The binder covered a largely hydrophobic surface on a polyhydroxyalkanoic acid system protein from Gammaproteobacteria. Target helices, with neighbouring strands and a methionine-rich loop, presented aliphatic and aromatic side chains bordered by lysines and acidic residues.

Target sequence: MSSLCIKRQHTMAPDKLKSEVEALADKLVDKFGGSYQWEGDKIRYAYSGGVKASVACTPKDVQVDVELGMMMSMLKGKIKSEVEGYLDKHIT

Starting design, a helical minibinder of 68 residues: GEEEELERIFAELEPEVEKLFEEHGAKNPAEMRRIFREFLRLAKKRGLGAKAAEEFFALLFLIWFLRN

Predicted structure:
Amino acid sequence: MSSLCIKRQHTMAPDKLKSEVEALADKLVDKFGGSYQWEGDKIRYAYSGGVKASVACTPKDVQVDVELGMMMSMLKGKIKSEVEGYLDKHIT
Amino acid sequence: GEEEELERIFAELEPEVEKLFEEHGAKNPAEMRRIFREFLRLAKKRGLGAKAAEEFFALLFLIWFLRN
Repeated sequence: MSSLCIKRQHTMAPDKLKSEVEALADKLVDKFGGSYQWEGDKIRYAYSGGVKASVACTPKDVQVDVELGMMMSMLKGKIKSEVEGYLDKHIT
Repeated sequence: GEEEELERIFAELEPEVEKLFEEHGAKNPAEMRRIFREFLRLAKKRGLGAKAAEEFFALLFLIWFLRN
């Protein structure tokens, strides 16, 4: 089991951050499938192929966690770069 | 090793899968299943099992989705 954790500071209102994250999750479900659920300030996304991700939305930080299968650890760097790029562009 | 072989297979498949996402629009889960079936055909030629192929596909889509 391999996991990826990315954390960034933000200056957004917490409700705005949660709304934008939920909109992204809705779009992902609409295009790809899977499902998500909120647990307080954390959204958890699951897909039948084993991809699990969560986004914790606190007043100061956003934290993205992605679980990867053991054979997929070589993608860790690519996924990290894409998540970091997304956060840097969209979560300010 | 196996990690290096998987990286090579992934690098070979990524542009083909990206082309499939672009051509079919990645509009909904039904179209995504069509793209996945084509991807499975390509992945099987490179020796990937179905479970590994499904995880690769999901992660390739995530990468594409975050870029677009």

All structures and binding outcomes here were computational estimates, and none was measured. Each candidate was made by substitution in the parent, the best binder up to that point.

The first candidate had methionine in place of Phe56 and tyrosine in place of Phe65, both in helix 3. Phe56 had touched target Met72 and Met74, and Phe65 target Leu24, Lys27, Leu28 and Lys31. It ranked lower and was dropped. No reliable pose emerged to show which substitution was responsible.

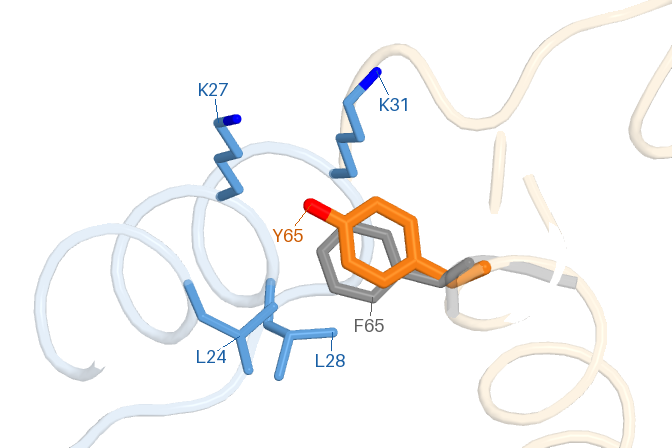
Tyrosine in place of Phe65 beside target Leu24, Lys27, Leu28 and Lys31, with the old side chain gray, the new one orange and target residues blue. Throughout, dashed lines are the polar contacts of just the one model drawn; the text goes by what most predictions agree on, which may be fewer bonds.

Next came proline in place of Gly49, a loop residue with no consistent target contact. The model judged this candidate more likely to bind, and it became the parent. Pro49 only grazed target Met71, while binder Phe10 shifted from target Leu75 and Lys78 to Met72 and Met74. Proline restricts the backbone and may have steadied the approach to helix 3.

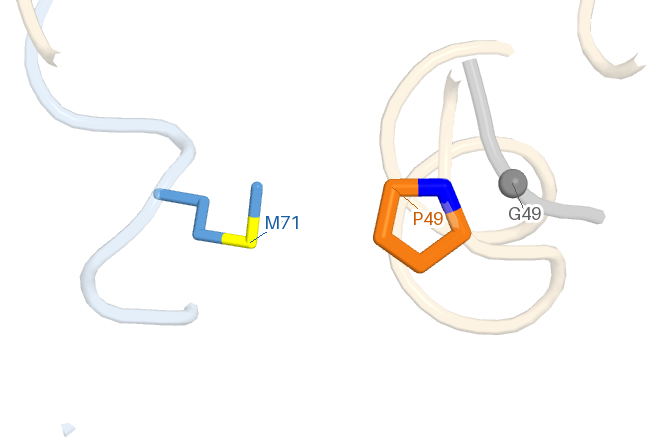
Proline in place of Gly49, near target Met71.

Serine in place of Glu55 was paired with leucine in place of Phe56. In helix 3, Glu55 had hydrogen-bonded to the backbone of target Gly69 and touched Met72, while Phe56 lay against target Met72, Met74 and Leu75. The pair was predicted to destabilize the complex and was not kept. Both new residues made only marginal contact, suggesting that they were too short to reach this patch.

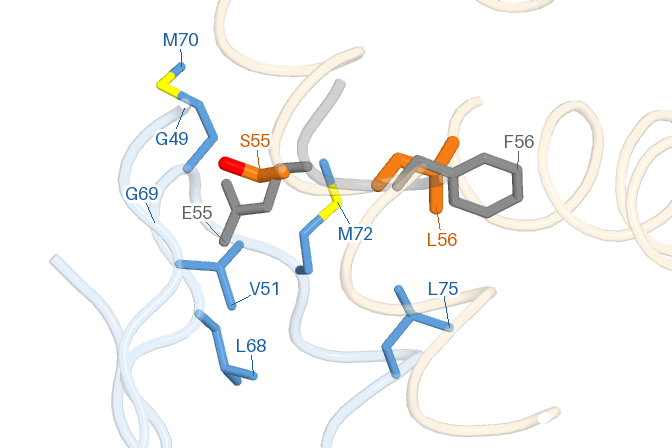
Serine in place of Glu55 and leucine in place of Phe56, with target Gly69, Met72 and Leu75.

Another candidate carried proline in place of Ile63 and valine in place of Phe65. Ile63 had met target Lys78, Ile79 and Glu82, and Phe65 the target helix around Leu28. It ranked far lower, leaving the parent unchanged. The model could not place it with confidence. Proline probably disrupted helix 3, and valine offered less surface than the ring.

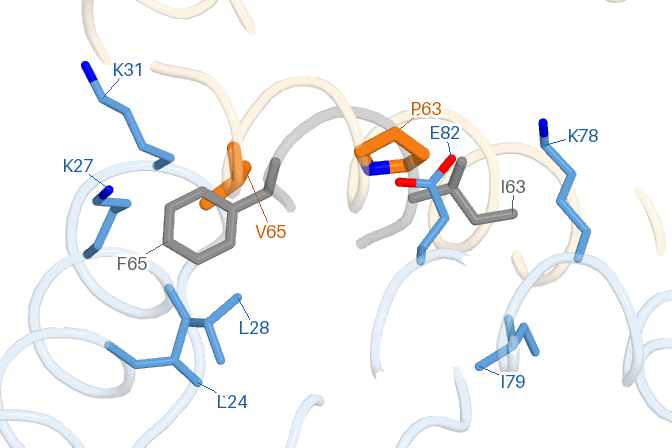
Proline in place of Ile63 and valine in place of Phe65, with target Leu24, Leu28, Lys78 and Ile79.

Leucine in place of Glu14, in helix 1, came with asparagine in place of Glu55. The former glutamate had formed a salt bridge with target Lys78, and the latter the hydrogen bond to target Gly69. This candidate was expected to be a far weaker binder and was discarded. Leu14 merely brushed target Leu75, and Asn55 the target stretch from Gly49 to Val51. Losing both polar links was the likely cost.

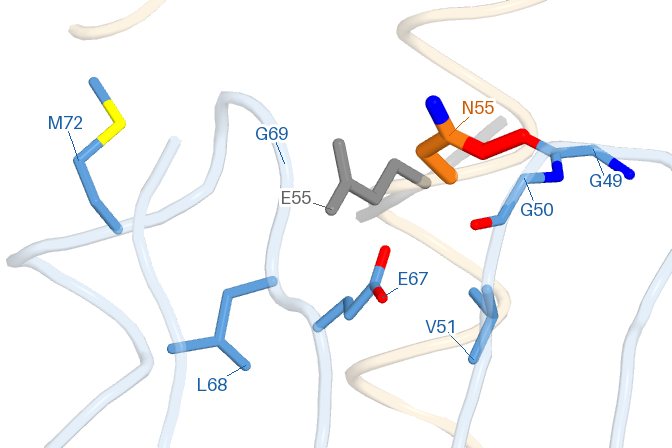
Asparagine in place of Glu55, with target Gly49, Val51, Gly69 and Met72.

Methionine in place of Pro29 was combined with valine in place of Glu55. Pro29, in helix 2, had sat loosely along target Val29 to Gly33, while Glu55 engaged target Gly69 and Met72. By the model, binding became far less likely, so the parent stayed. There was no dependable pose, although a valine side chain could not have supplied the glutamate's hydrogen bond.

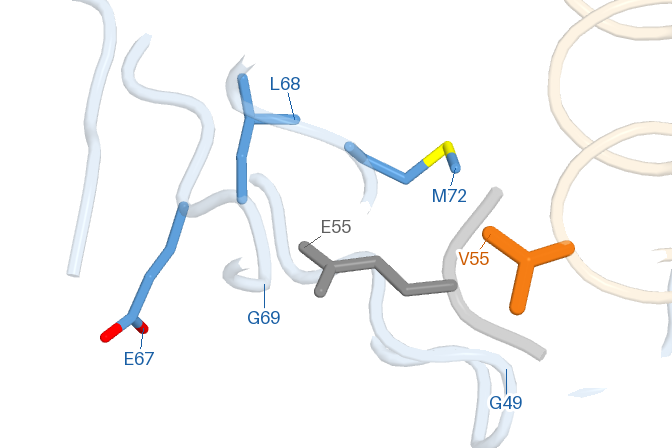
Valine in place of Glu55, near target Leu68, Gly69 and Met72.

Helix 3 then received isoleucine in place of Ala52 and alanine in place of Ile63. Ala52 had touched target Met71, and Ile63 target Lys78, Ile79 and Glu82. The candidate ranked higher, and both substitutions were carried forward. Ile52 reached target Met72, and Ala63 kept target Lys78 and Glu82. Target Lys78 also gained a salt bridge with binder Glu18 and contact with binder Leu60. The smaller residue at 63 may have let the helix settle, but its effect was not isolated.

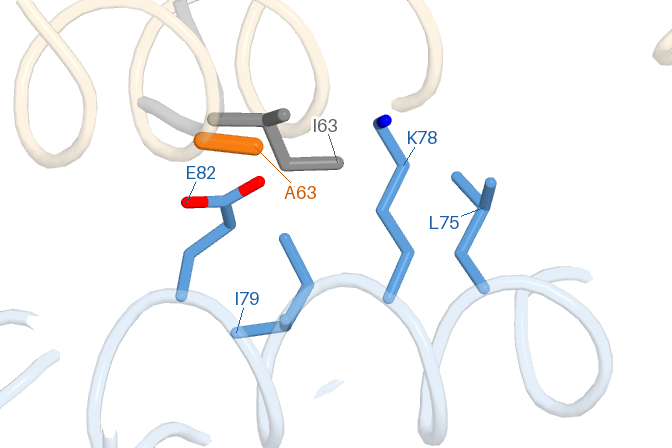
Alanine in place of Ile63, facing target Lys78, Ile79 and Glu82.

Tyrosine in place of Leu6 was tried with leucine in place of Pro29. Leu6, in helix 1, had rested on target Met71, and Pro29 now lay along target Asp30 to Gly33. The ranking hardly moved, and the parent was retained. Tyr6 still met target Met71, as did binder Glu3, while Leu29 touched only target Phe32. Small gains and losses may have cancelled.

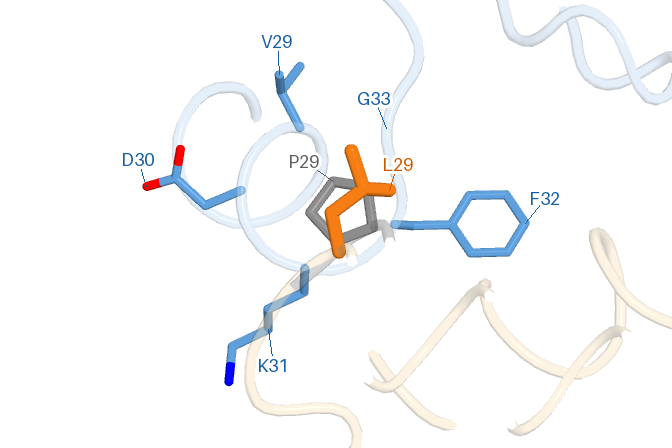
Leucine in place of Pro29, beside target Asp30, Lys31 and Phe32.

The following candidate had methionine in place of Phe10, which had contacted target Met72 and Met74, and threonine in place of Met32, a helix 2 residue against target Phe32. The pair was predicted to stabilize the complex and entered the parent. Met10 spread across target Met71, Met72 and Met74. Thr32 kept target Phe32 and hydrogen-bonded to the backbone of target Lys31. Flexible nonpolar packing, the new bond or both could have helped.

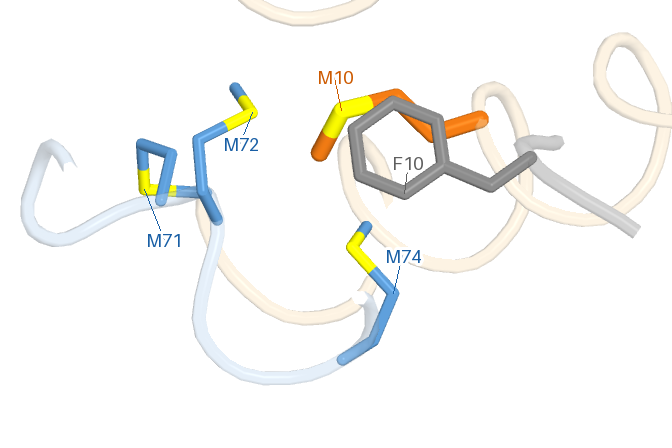
Methionine in place of Phe10, among target Met71, Met72 and Met74.

Isoleucine in place of Leu59 accompanied glutamine in place of Phe65. Leu59, midway along helix 3, had sat among target Val51, Leu68, Met72 and Leu75, and Phe65 against target Leu24, Lys27, Leu28 and Lys31. A weaker binder was expected, and neither substitution was kept. Ile59 lost target Val51, and Gln65 retained only target Leu28, so reduced hydrophobic coverage seemed the likely cause.

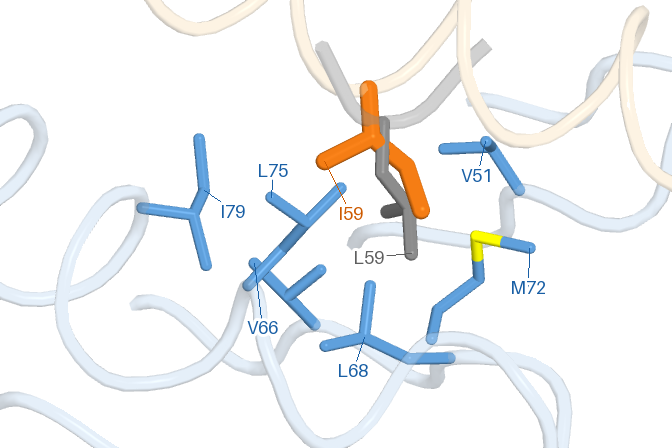
Isoleucine in place of Leu59, with target Val51, Leu68, Met72 and Leu75.

Leucine in place of Glu54 and threonine in place of Ala63 followed, both in helix 3. Glu54 had touched target Gly49, and Ala63 target Lys78 and Glu82. The model found this candidate about as likely to bind as the parent, which stayed. Leu54 skimmed the target near Tyr47, while Thr63 added target Ile79. The extra packing brought no evident net benefit.

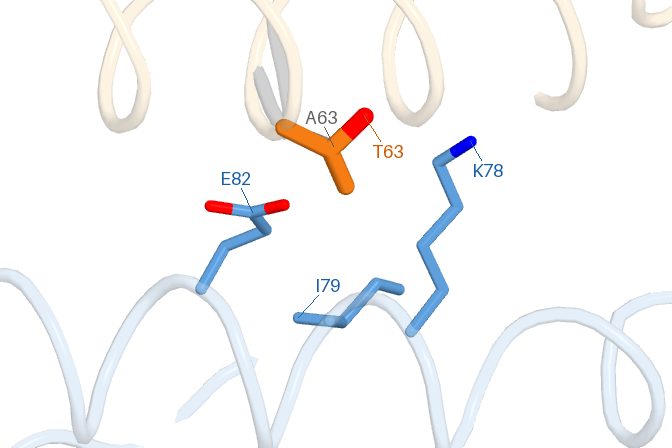
Threonine in place of Ala63, next to target Lys78, Ile79 and Glu82.

A single substitution put tyrosine in place of Phe61, whose ring projected from helix 3 onto target Leu28, Lys31 and Phe32. Predicted stability was essentially unchanged, and phenylalanine remained. Tyr61 held target Leu28 and Phe32 but not Lys31. The shared aromatic ring probably did most of the work, with little to gain from a hydroxyl.

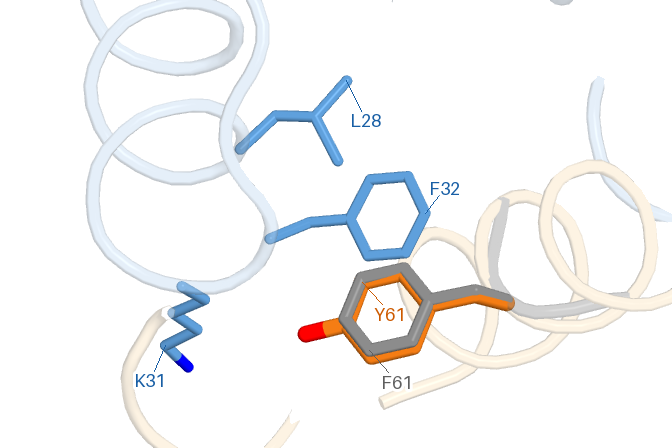
Tyrosine in place of Phe61, with target Leu28, Lys31 and Phe32.

Tryptophan was then put in place of both Glu55 and Ala58. Glu55 had engaged target Gly69 and Met72, and Ala58, a helical turn away, target Phe32 and Val51. The candidate ranked lower and was set aside. Trp55 touched target Met1, Lys52 and Glu67 to Gly69, while Trp58 reached target Leu28, Phe32, Tyr45 and Lys52. Broader contact apparently did not offset the lost hydrogen bond or the difficulty of fitting such bulky rings.

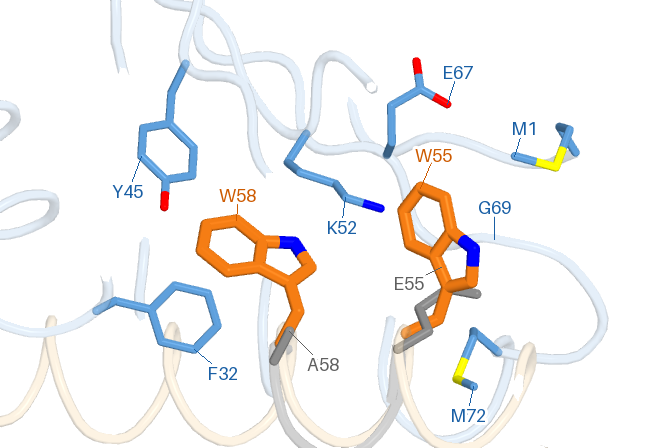
Tryptophan in place of both Glu55 and Ala58, with target Phe32, Tyr45, Lys52 and Gly69.

Glutamine in place of Glu18 was paired with serine in place of Leu66. Glu18 had bridged from helix 1 to target Lys78, and Leu66, near the end of helix 3, had nestled against target Glu82, Val83 and Tyr86. The pair was predicted to destabilize the complex greatly and was dropped. No trustworthy pose was obtained, but removing a charge and a hydrophobic anchor could each have contributed.

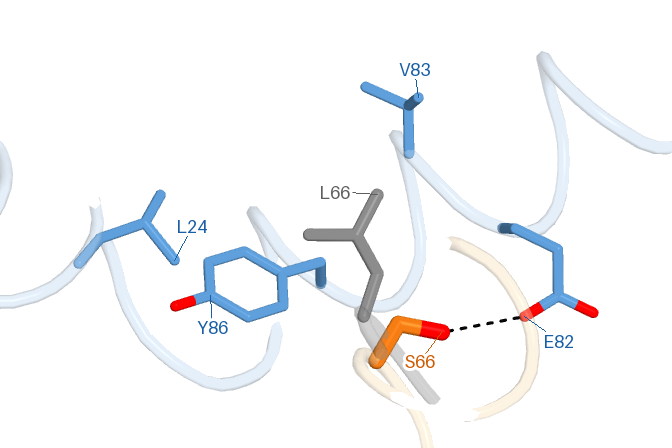
Serine in place of Leu66, near target Glu82, Val83 and Tyr86.

Valine in place of Met10 came with isoleucine in place of Thr32. Met10 had spanned target Met71, Met72 and Met74, while Thr32 bonded to the backbone of target Lys31 and touched Phe32. This candidate ranked far below the parent, which stood. Val10 reached only target Met74, and Ile32 made faint contact without the hydrogen bond. Shorter reach and the missing hydroxyl were both plausible causes.

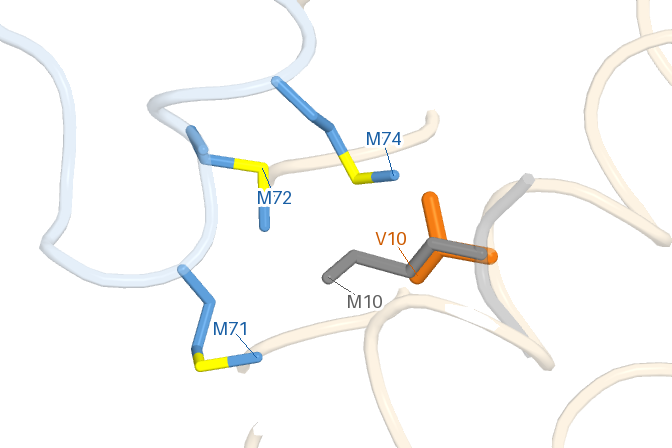
Valine in place of Met10, with target Met71, Met72 and Met74.

Another candidate had tryptophan in place of Ala26, a loop residue just within reach of target Lys31, and tyrosine in place of Leu66, which had touched target Glu82, Val83 and Tyr86. It was far less likely to bind, by the model, and was discarded. Its pose was too uncertain to interpret, so crowding by either larger side chain remained a guess.

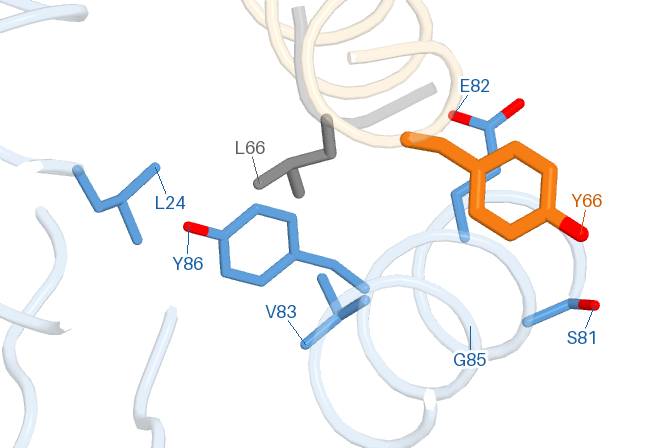
Tyrosine in place of Leu66, with target Leu24, Glu82, Val83 and Tyr86.

Glutamate in place of Lys27 was combined with leucine in place of Pro29. Lys27, in a binder loop, had hovered near target Asp30 and Lys31, and Pro29 had rested on those residues and target Phe32. Expected to be a stronger binder, this became the parent. Leu29 touched target Phe32 and formed a backbone-to-backbone hydrogen bond with target Asp30, while binder Glu54 bonded to target Tyr47. Leucine has the amide hydrogen that proline lacks, and Glu27, though scarcely in contact, may have attracted target Lys31. Leu29 had brought no gain alongside Tyr6, so the accompanying substitution or the altered parent probably mattered.

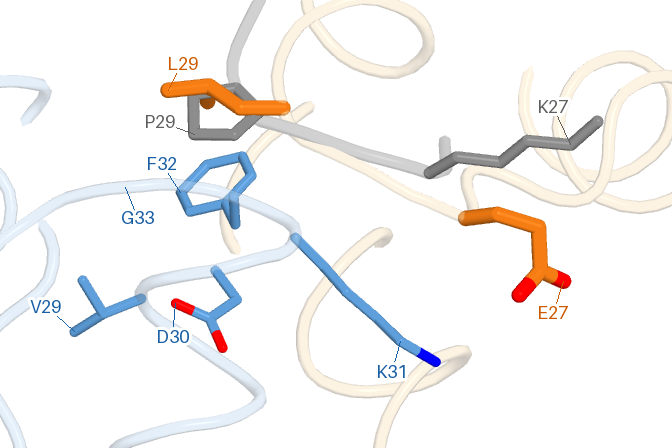
Leucine in place of Pro29 and glutamate in place of Lys27, beside target Asp30, Lys31 and Phe32.

Glutamate in place of Met10 was tried with serine in place of Phe61. Met10 had covered the target's methionine cluster, and Phe61 target Leu28, Lys31 and Phe32. The complex was predicted to be far less stable, and the parent was kept. Glu10 only grazed target Met74, Ser61 retained just target Phe32, and binder Glu54 and Glu55 lost their hydrogen bonds to the target. Polar side chains seemed poorly suited to these greasy patches.

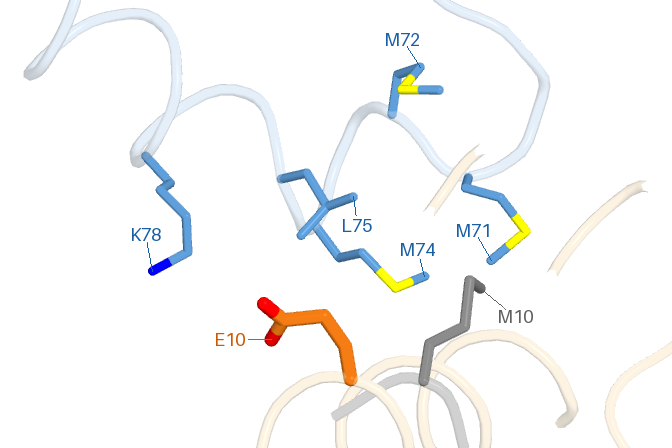
Glutamate in place of Met10, near target Met71, Met72 and Met74.

Glutamate in place of Phe36 accompanied methionine in place of Ala58. Phe36, in helix 2, had made no lasting target contact, while Ala58 touched target Phe32 and Tyr47. The candidate ranked higher, and both substitutions were kept. Met58 held those contacts and added target Lys52, whereas Glu36 lay at the fringe of target Tyr47. Binder Arg33 gained hydrogen bonds to target Tyr47 and the Phe32 backbone, as binder Glu54 lost its contacts. Flexible methionine may have fitted more easily than tryptophan, and Glu36 may have oriented Arg33, but their effects were not separated.

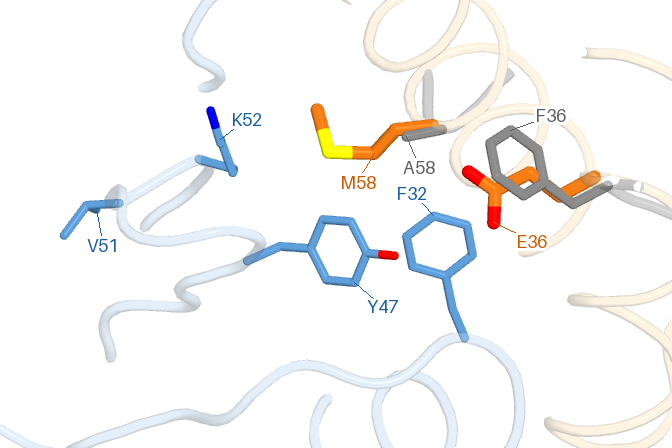
Methionine in place of Ala58 and glutamate in place of Phe36, with target Phe32, Tyr47 and Lys52.

That candidate was the best overall, ranking far above the starting design with a confidently predicted interface. It carried Met10, Glu27, Leu29, Thr32, Glu36, Pro49, Ile52, Met58 and Ala63.

Final sequence: GEEEELERIMAELEPEVEKLFEEHGAENLAETRRIEREFLRLAKKRGLPAKIAEEFFMLLFLAWFLRN

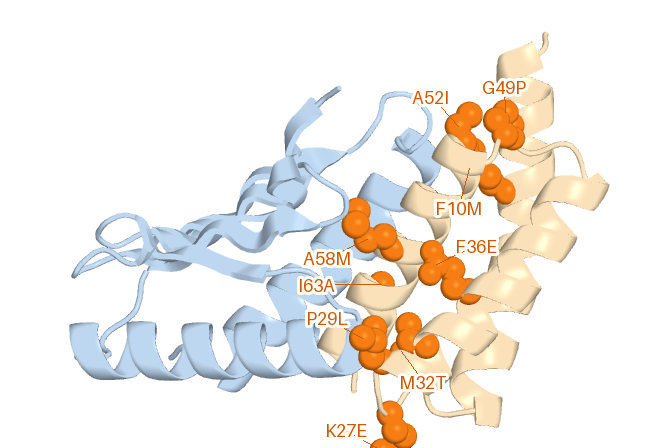
The whole final complex, with the target pale blue, the binder pale orange and side chains that differ from the start as orange spheres.

For this target, the predictions favored a hydrophobic face on binder helix 3. Phe56 and Leu59 covered target Met72 and Leu75, aromatic rings at 61 and 65 covered the area around target Leu28, and Leu66 met target Val83 and Tyr86. Flexible methionines suited binder position 10, against the target's methionine cluster, and position 58, beside target Phe32 and Tyr47. A small residue sufficed at binder position 63, and proline at loop position 49 was the only substitution shown to raise the ranking alone.

Around that core, the predictions favored specific polar links: binder Glu55 to the backbone of target Gly69, binder Glu14 and Glu18 to target Lys78, and binder Leu29, Thr32 and Arg33 to the target backbone from Asp30 to Phe32. They disfavored every candidate that replaced binder Glu55, Phe56, Phe65 or Leu66, as well as those with proline inside helix 3, valine or glutamate at 10, or serine at 61. Those substitutions all came in pairs, so the case was firmest at Glu55 and Phe65, where several different replacements pointed the same way.